Engineer: The target is an antibiotic biosynthesis monooxygenase family protein from Marinobacterium.

Target sequence: MYARHLTFRSTPDNRPEIEAFAGEVYAFFQTLDGFVSVVFGVSEDETEYGSFSLWDTREAAENAGRRAGEEIATRHKRVMMTKAEVKYFEAFSPAQLNRRD

Starting antibody Fv, numbered sequentially along each chain: VH: DVQLQESGPSLVKPSQTLSLTCSVTGDSGSFPIWSWIRKFPGNRLEYMGYVVGDKPSFYNPSLKSRISITRDTSKNQYYLDLNSVTTEDTATYYCANFNSEYWGQGTLVTVSA VL: DIVLTQSPATLSVTPGNSVSLSCRASQSVRRLLHWYQQKSHESPRLLIKYASKLESGIPSRFRGRGRGTRFRLSINSVETEDFGMYFCQQLFSELRTFGGGTKLEIK

This is the structural model for those sequences.
Amino acid sequence: MYARHLTFRSTPDNRPEIEAFAGEVYAFFQTLDGFVSVVFGVSEDETEYGSFSLWDTREAAENAGRRAGEEIATRHKRVMMTKAEVKYFEAFSPAQLNRRD
Amino acid sequence: DVQLQESGPSLVKPSQTLSLTCSVTGDSGSFPIWSWIRKFPGNRLEYMGYVVGDKPSFYNPSLKSRISITRDTSKNQYYLDLNSVTTEDTATYYCANFNSEYWGQGTLVTVSA
Amino acid sequence: DIVLTQSPATLSVTPGNSVSLSCRASQSVRRLLHWYQQKSHESPRLLIKYASKLESGIPSRFRGRGRGTRFRLSINSVETEDFGMYFCQQLFSELRTFGGGTKLEIK
Repeated sequence: MYARHLTFRSTPDNRPEIEAFAGEVYAFFQTLDGFVSVVFGVSEDETEYGSFSLWDTREAAENAGRRAGEEIATRHKRVMMTKAEVKYFEAFSPAQLNRRD
Repeated sequence: DVQLQESGPSLVKPSQTLSLTCSVTGDSGSFPIWSWIRKFPGNRLEYMGYVVGDKPSFYNPSLKSRISITRDTSKNQYYLDLNSVTTEDTATYYCANFNSEYWGQGTLVTVSA
Repeated sequence: DIVLTQSPATLSVTPGNSVSLSCRASQSVRRLLHWYQQKSHESPRLLIKYASKLESGIPSRFRGRGRGTRFRLSINSVETEDFGMYFCQQLFSELRTFGGGTKLEIK
């Protein structure tokens, strides 16, 4: 499994629109093959926003980023005040999370 | 320029299925999330649900198993089916995008014997 | 369900005067609230996004404010084209509920 970490900067005033934008991304991710989960976050001063998504494969994560960029993020460019920074991580789990269920 | 247009019958008999189409034009496919909203006589608005791509995503619990929202991926069209209608389903039906920024013109559907 | 209560149900005003419409949520919706105007025989028109952001093309006499559970829409110097229904909608939950509306009418 692979995690995709995306961050960008914005403002506190943009937070409500960014939250709605995240809802669109989540709904879209649920339609894509290999999607596992996502968490959206914001820094305490509300100037940095990000997502942490989990995918079955690196290719699934890369495809999701490309398609969300083309199909959703284009309508929200005004609130993404910096170029998004993206990193990929091979996921690993400590023994406590390797439970069956 | 995104334009939405509802179409379907204006009169439906009780116990039948109400079926409506939303046609989207001027859109390159950048809005994959479409919703249905209805307005009852007396100005009450009700959110009915939305679809993401070709999968049903959310239905208002008050409509339970009576509602289906679907997409034809070969056409830029979205559908509403509401089963077992009663006169209480008489309303103006709107399609809209996920955040309700763009609305169709609406279509009045009367449920009457 | 998150219930939105709009008050007053009807507001009579002479053009040129200012008004304020209320929307109260049964639980916090943060700032995820839109305001709409609907005139007779028209579709709803988005006025205010996210509690306070004026939609492009909407006159600056419209102003939204609030967060949490209490929201207001203000119209400074009401014009004759402003008469009609006004609705709030919350976008905090998946079921995007609407308020019951306020009818703005000529006094």

Analyst: All structures and binding effects here are computed predictions, not laboratory measurements.

Engineer: If light-chain tyrosine in place of Arg30, tryptophan in place of Arg31 and asparagine in place of Tyr50 were the only edits, would binding remain the same?

Analyst: No, predicted binding falls sharply. In the starting light chain, Arg30 forms a salt bridge with target Glu19, Arg31 hydrogen-bonds to the backbone of target Pro12, and Tyr50 covers target Pro16, Glu17 and Ala20. The variant has no reliable pose, so losing these contacts is only a possible cause.

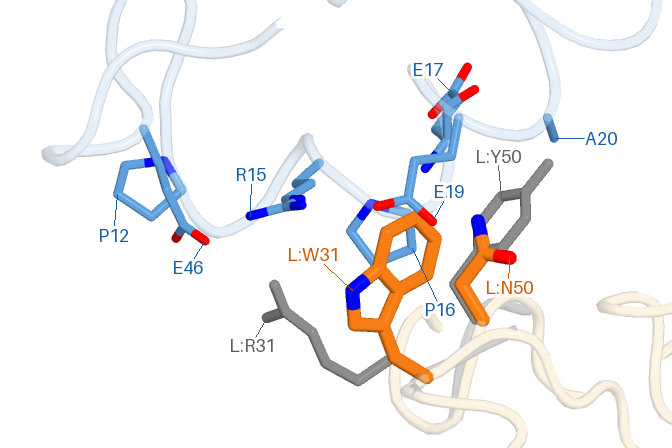
Light-chain Arg31 to tryptophan and Tyr50 to asparagine, overlaid on the earlier pose, with old side chains gray, new ones orange and target residues, including Pro12 and Pro16, blue. Dashes in these pictures mark polar contacts in a single prediction; only those that persist from model to model count as bonds in the text.

Engineer: Where does heavy-chain asparagine in place of Ser30, leucine in place of Phe31 and asparagine in place of Gly53 leave us against the running best?

Analyst: Behind in predicted binding. Heavy-chain Ser30 and Phe31 only graze target Arg75, and Gly53 has no lasting contact. Such light contacts don't explain the loss, and the new ones are uncertain.

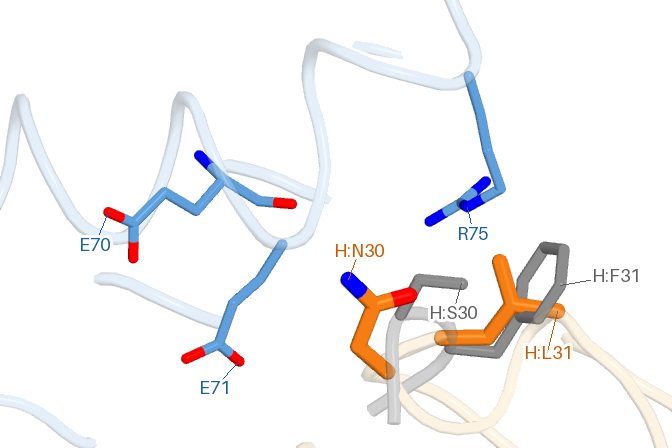
Heavy-chain Ser30 to asparagine and Phe31 to leucine, overlaid on the earlier pose near target Glu71 and Arg75.

Engineer: Could heavy-chain asparagine in place of Ser30 and glutamine in place of Phe31, with light-chain tryptophan in place of Arg31, cost some grip?

Analyst: Yes, the modelled grip loosens. Light-chain Arg31 lies against target Pro16 while bonding to the Pro12 backbone. A rigid tryptophan may fit poorly there, but the pose is unsettled and the heavy-chain edits may contribute.

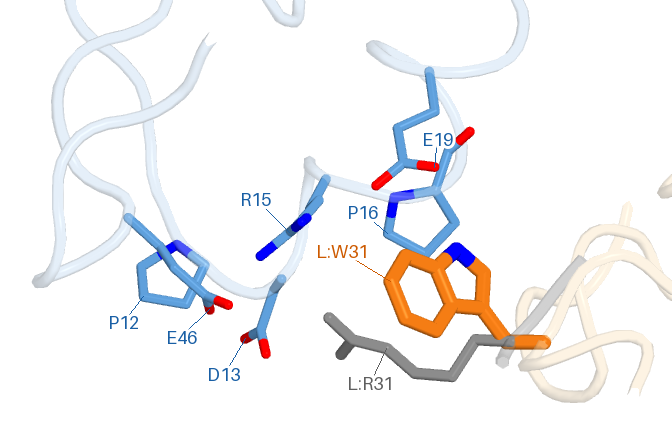
Light-chain Arg31 to tryptophan, near target Pro12, Arg15 and Pro16.

Engineer: Can I order heavy-chain asparagine in place of Ser30 and methionine in place of Phe98, plus light-chain isoleucine in place of Arg31, without losing binding?

Analyst: No, a large drop is expected, with no dependable pose. Methionine removes the heavy-chain ring resting on target Glu24, and isoleucine's side chain cannot hydrogen-bond to target Pro12. Either could matter.

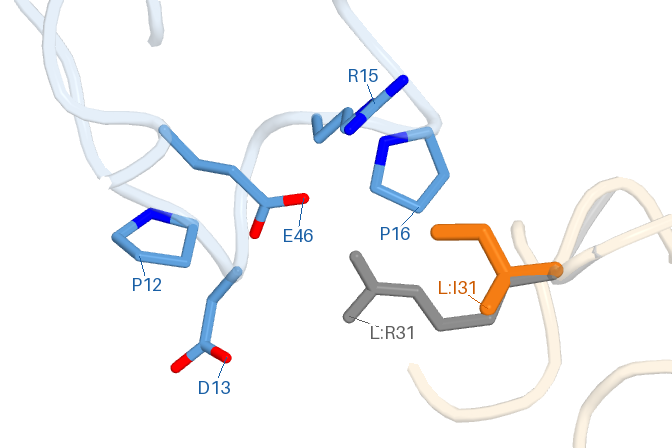
Light-chain Arg31 to isoleucine, overlaid on the earlier pose near target Pro12 and Pro16.

Engineer: Does the variant with light-chain methionine in place of Arg31, phenylalanine in place of Tyr50 and glutamine in place of Glu94 weaken or strengthen association?

Analyst: It strengthens predicted association and becomes the running best. Methionine gives up the backbone bond but stays on target Pro16, phenylalanine keeps tyrosine's packing, and glutamine makes no stable contact. Less polar side chains may suit the proline's hydrocarbon ring, though no edit is isolated. Elsewhere, heavy-chain Pro32 and Val52 gain contact with target Phe28, and heavy-chain Lys55 hydrogen-bonds to the backbone of target Thr31.

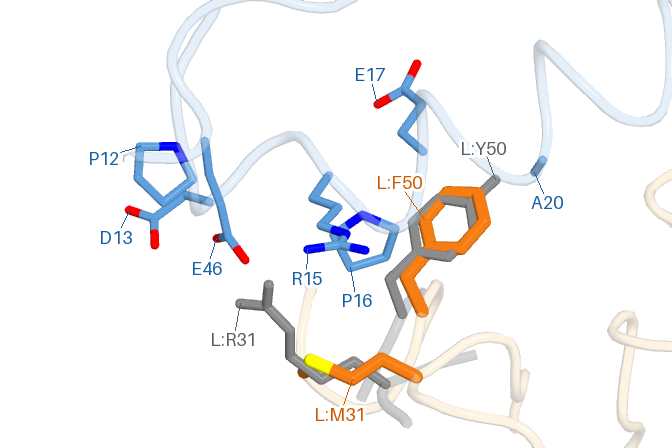
Light-chain Tyr50 to phenylalanine and Arg31 to methionine, near target Pro16, Glu17 and Ala20.

Engineer: Would heavy-chain tyrosine in place of Phe31 and leucine in place of Pro32, with light-chain tyrosine in place of Phe50, weaken or strengthen the grip?

Analyst: Neither: the computed grip is about the same, so the running best stays. Heavy-chain position 31 still meets target Arg75, and position 32 target Phe28, Glu71 and Ile72. The light-chain ring keeps its partners too, suggesting room for both hydroxyls. Heavy-chain Ser30 adds packing against target Arg75.

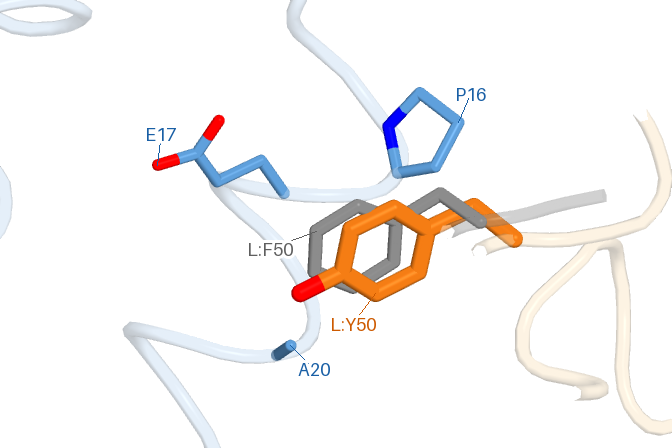
Light-chain Phe50 to tyrosine, near target Pro16, Glu17 and Ala20.

Engineer: If heavy-chain leucine in place of Pro32 and asparagine in place of Asp54 were the only differences, would binding remain the same?

Analyst: No, predicted binding increases, and both edits carry forward. Leucine keeps target Phe28 and Ile72, good hydrophobic partners, and leaves Glu71. Heavy-chain position 54 loses its charge but has no regular contact before or after. Light-chain Gln94 gains a hydrogen bond to target Gln30, while heavy-chain Lys55 loses its own to target Thr31. Leucine also appears in the previous, level variant, so it cannot take sole credit.

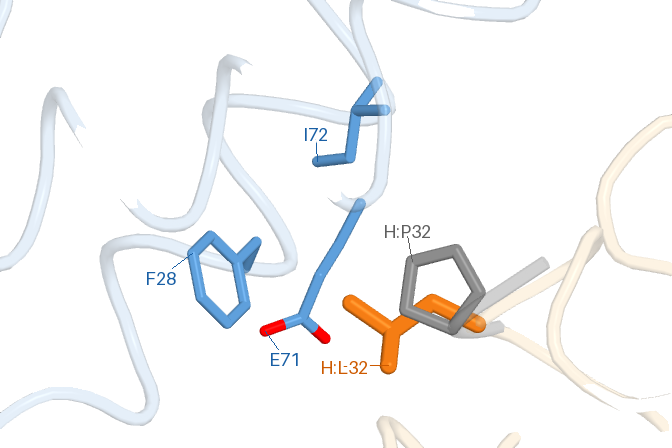
Heavy-chain Pro32 to leucine, near target Phe28, Glu71 and Ile72.

Engineer: Where does the variant with heavy-chain arginine in place of Tyr50 and light-chain asparagine in place of Leu32 stand?

Analyst: Far behind the running best in predicted binding. The tyrosine rests on target Ala27, and the leucine on target Pro16, Glu19 and Ala20. Charged or polar replacements may suit these largely nonpolar spots poorly, although their placement is unresolved.

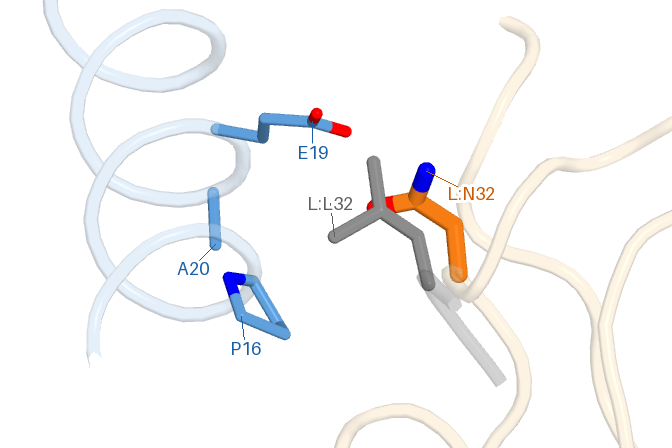
Light-chain Leu32 to asparagine, overlaid on the earlier pose near target Pro16, Glu19 and Ala20.

Engineer: Could heavy-chain arginine in place of Leu32 and phenylalanine in place of Val52, with light-chain threonine in place of Lys53, cost some grip?

Analyst: Yes, the modelled grip loosens greatly, with no clear pose. Arginine would bring charge to target Phe28 and Ile72, and phenylalanine may crowd valine's spot against target Ala27, Phe28 and Thr31. The lysine's hydrogen bond to the backbone of target Asp13 is also at risk.

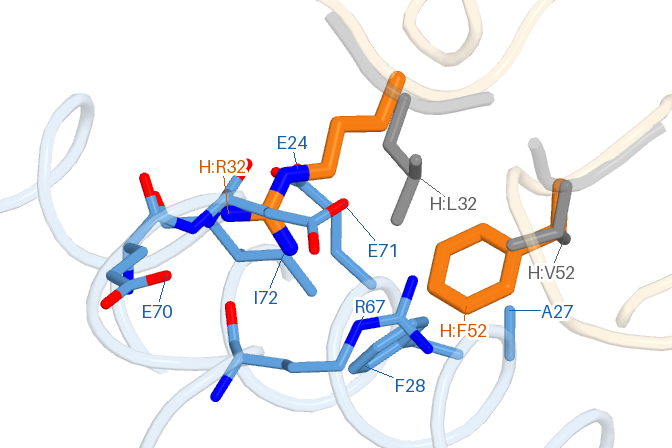
Heavy-chain Leu32 to arginine and Val52 to phenylalanine, overlaid on the earlier pose near target Ala27, Phe28 and Ile72.

Engineer: Can I order heavy-chain tyrosine in place of Leu32 and light-chain histidine in place of Phe50 without worrying about binding?

Analyst: No, binding is predicted to drop. Tyrosine keeps leucine's partners, adds target Glu71 and hydrogen-bonds to target Arg67. But histidine loses target Ala20, light-chain Leu32 leaves target Pro16, and light-chain Arg30 nears the similarly charged target Arg15. The light-chain costs may outweigh the gains.

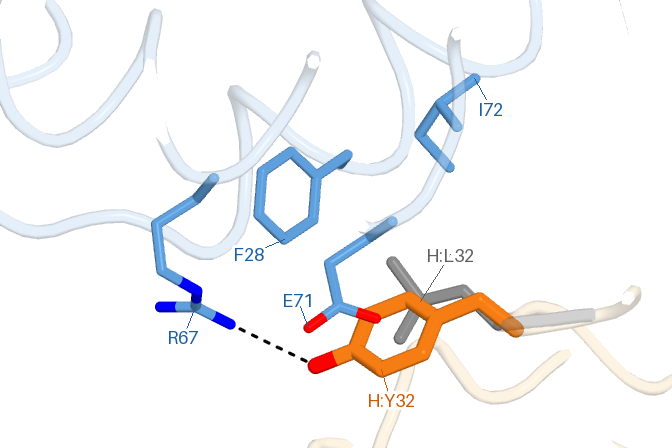
Heavy-chain Leu32 to tyrosine, near target Phe28, Arg67, Glu71 and Ile72.

Engineer: Do heavy-chain aspartate in place of Ser30, tryptophan in place of Val52 and tyrosine in place of Asn99 weaken or strengthen association?

Analyst: They weaken predicted association severely. The serine has a backbone hydrogen bond to target Arg75, and the asparagine bonds to target Glu24. The new contacts are unknown, but tryptophan may be too bulky beside target Ala27 and Phe28.

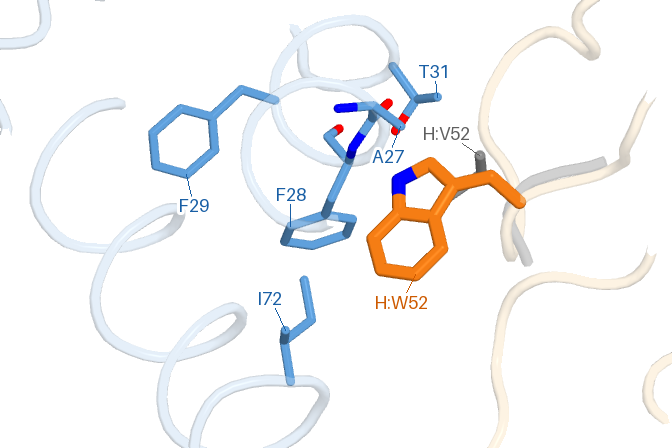
Heavy-chain Val52 to tryptophan, overlaid on the earlier pose near target Ala27, Phe28 and Thr31.

Engineer: Would heavy-chain methionine in place of Leu32, with light-chain leucine in place of Met31 and glutamate in place of Phe50, weaken or strengthen the grip?

Analyst: The computed grip weakens greatly, and no trustworthy pose emerges. The first two edits stay hydrophobic, at positions facing target Phe28 and Pro16 respectively. Glutamate replaces a ring with a negative charge beside target Glu17, so repulsion is plausible.

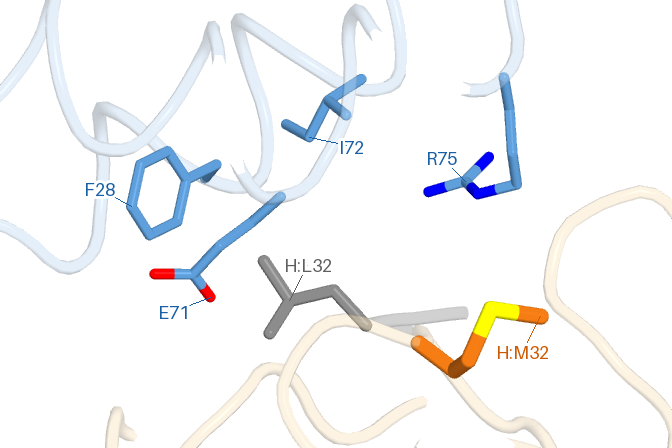
Heavy-chain Leu32 to methionine, overlaid on the earlier pose near target Phe28 and Ile72.

Engineer: With only heavy-chain threonine in place of Ser30 and isoleucine in place of Phe98, plus light-chain lysine in place of Arg30, would binding remain the same?

Analyst: No, predicted binding decreases steeply. Branched isoleucine may not reproduce the flat ring's fit on target Glu24, and lysine, though still positive, may not pair with target Glu19 as arginine does. The pose is too uncertain to tell.

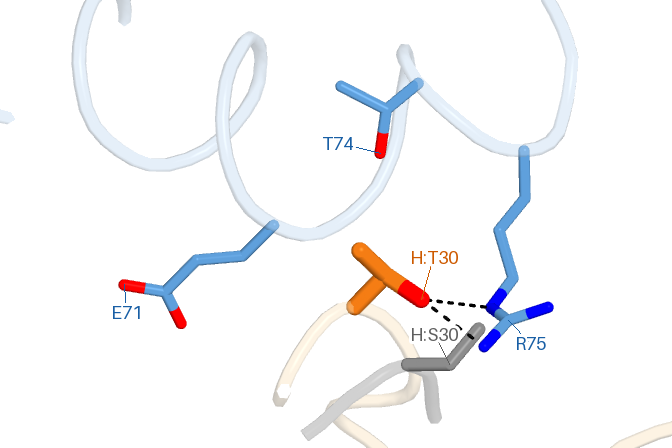
Heavy-chain Ser30 to threonine, near target Glu71, Thr74 and Arg75.

Engineer: Where does the variant with heavy-chain leucine in place of Phe31 and light-chain glycine in place of Phe50 stand?

Analyst: Far behind in modelled binding, without a reliable pose. Two rings go, one from target Arg75 and one from target Pro16, Glu17 and Ala20. Glycine has no side chain, so it probably leaves that second patch uncovered.

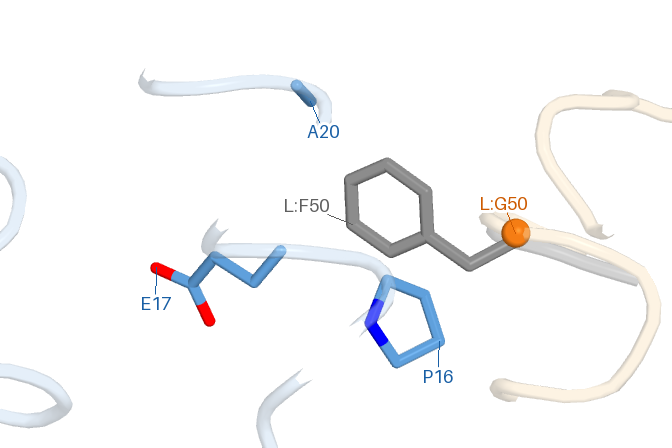
Light-chain Phe50 to glycine, overlaid on the earlier pose near target Pro16, Glu17 and Ala20.

Engineer: Could heavy-chain proline in place of Leu32, valine in place of Ile33 and phenylalanine in place of Tyr50 cost some grip?

Analyst: Yes, the predicted grip loosens greatly. The edits trim side chains touching target Phe28 and Ile72, Glu24, and Ala27, respectively. Small packing losses may add up, but the new arrangement is unclear and the old contacts don't explain so large a drop.

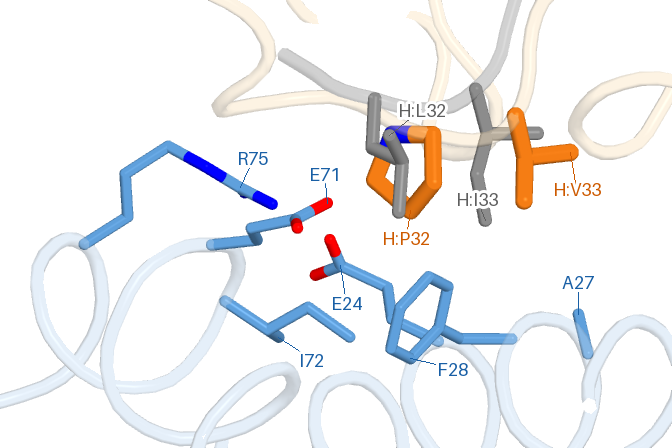
Heavy-chain Leu32 to proline and Ile33 to valine, near target Glu24, Phe28 and Ile72.

Engineer: Can I order heavy-chain leucine in place of Phe31, with light-chain glutamine in place of Arg30 and leucine in place of Gln94, without losing binding?

Analyst: No, binding is expected to drop. Heavy-chain Leu31 still meets target Arg75. Light-chain Gln30 merely brushes target Glu19, losing the salt bridge, and light-chain Leu94 trades the hydrogen bond to target Gln30 for packing on target Tyr26. The lost polar pairings may be responsible.

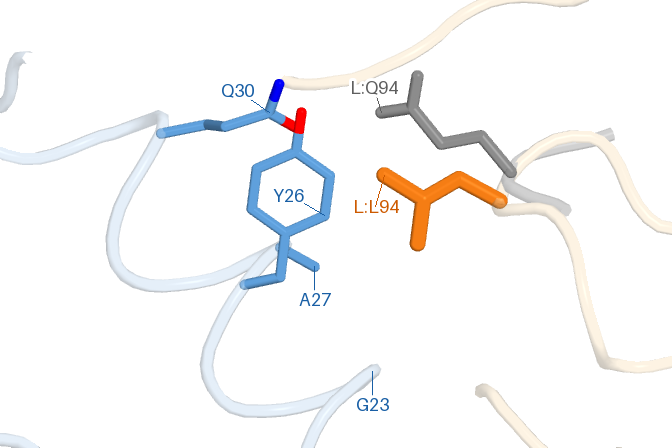
Light-chain Gln94 to leucine, near target Tyr26 and Gln30.

Engineer: Do heavy-chain glutamine in place of Ser30, isoleucine in place of Tyr50 and glycine in place of Ser57 weaken or strengthen association?

Analyst: They strengthen predicted association greatly, giving a new running best. The longer glutamine keeps the backbone hydrogen bond to target Arg75 and also packs against it. Isoleucine only skims target Ala27, and glycine, like the serine, has no persistent contact. Heavy-chain Phe98 gains target Gly23 and light-chain Gln94 gains target Tyr26, although heavy-chain Asn99 loses its bond to target Glu24 and light-chain Arg30 nears target Arg15. Removing tyrosine's bulk may let the loops settle differently, but the edits cannot be separated.

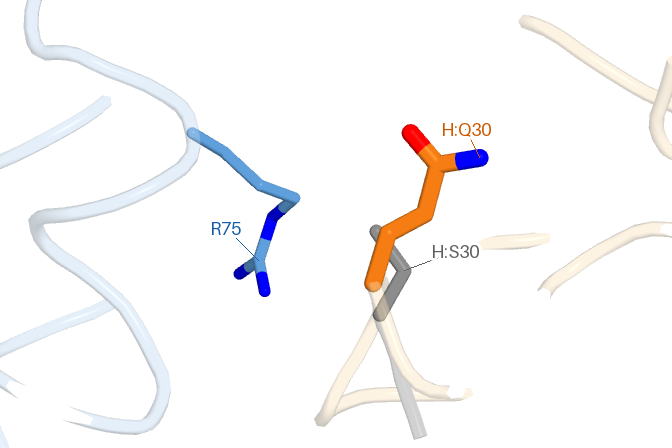
Heavy-chain Ser30 to glutamine, near target Arg75.

Engineer: Would heavy-chain valine in place of Ile50 and tyrosine in place of Val52, with light-chain asparagine in place of Arg30, weaken or strengthen the grip?

Analyst: The modelled grip weakens sharply. Neutral asparagine cannot form the salt bridge to target Glu19, and tyrosine may crowd target Ala27, Phe28 and Thr31. Without a settled pose, either explanation is tentative.

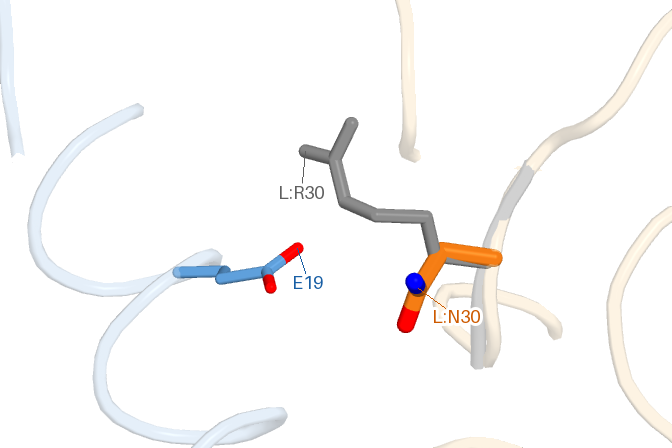
Light-chain Arg30 to asparagine, overlaid on the earlier pose near target Glu19.

Engineer: Which design is best overall?

Analyst: The one with heavy-chain Gln30, Leu32, Ile50, Asn54 and Gly57, and light-chain Met31, Phe50 and Gln94. It has a confidently modelled interface and is predicted to bind far better than the start.

Its sequence: VH: DVQLQESGPSLVKPSQTLSLTCSVTGDSGQFLIWSWIRKFPGNRLEYMGIVVGNKPGFYNPSLKSRISITRDTSKNQYYLDLNSVTTEDTATYYCANFNSEYWGQGTLVTVSA VL: DIVLTQSPATLSVTPGNSVSLSCRASQSVRMLLHWYQQKSHESPRLLIKFASKLESGIPSRFRGRGRGTRFRLSINSVETEDFGMYFCQQLFSQLRTFGGGTKLEIK

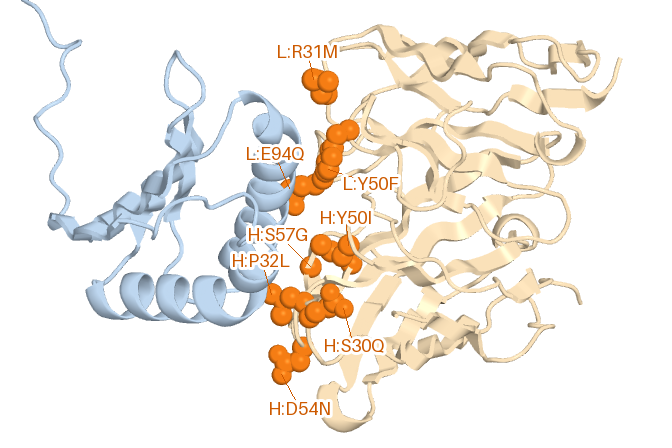
The whole final complex, target pale blue and binder pale orange, with side chains that differ from the start as orange spheres.

Engineer: What does this target want from a binder?

Analyst: The edits come in groups, so each preference is an inference. On the heavy chain, the predictions favor Gln30 and an aromatic residue at 31 against target Arg75, Leu32 against target Phe28 and Ile72, and compact Val52 against target Ala27, Phe28 and Thr31. Heavy-chain Ile33 and Phe98 cover target Glu24.

On the light chain, they favor Arg30 pairing with target Glu19, hydrophobic Met31 and Leu32 on target Pro16, phenylalanine or tyrosine at 50 across target Pro16, Glu17 and Ala20, and Gln94 hydrogen-bonding to target Gln30.

They disfavor aromatic bulk at heavy-chain 52, losing the ring at heavy-chain 98, replacing light-chain Arg30, and small, strongly polar or acidic residues at light-chain 50.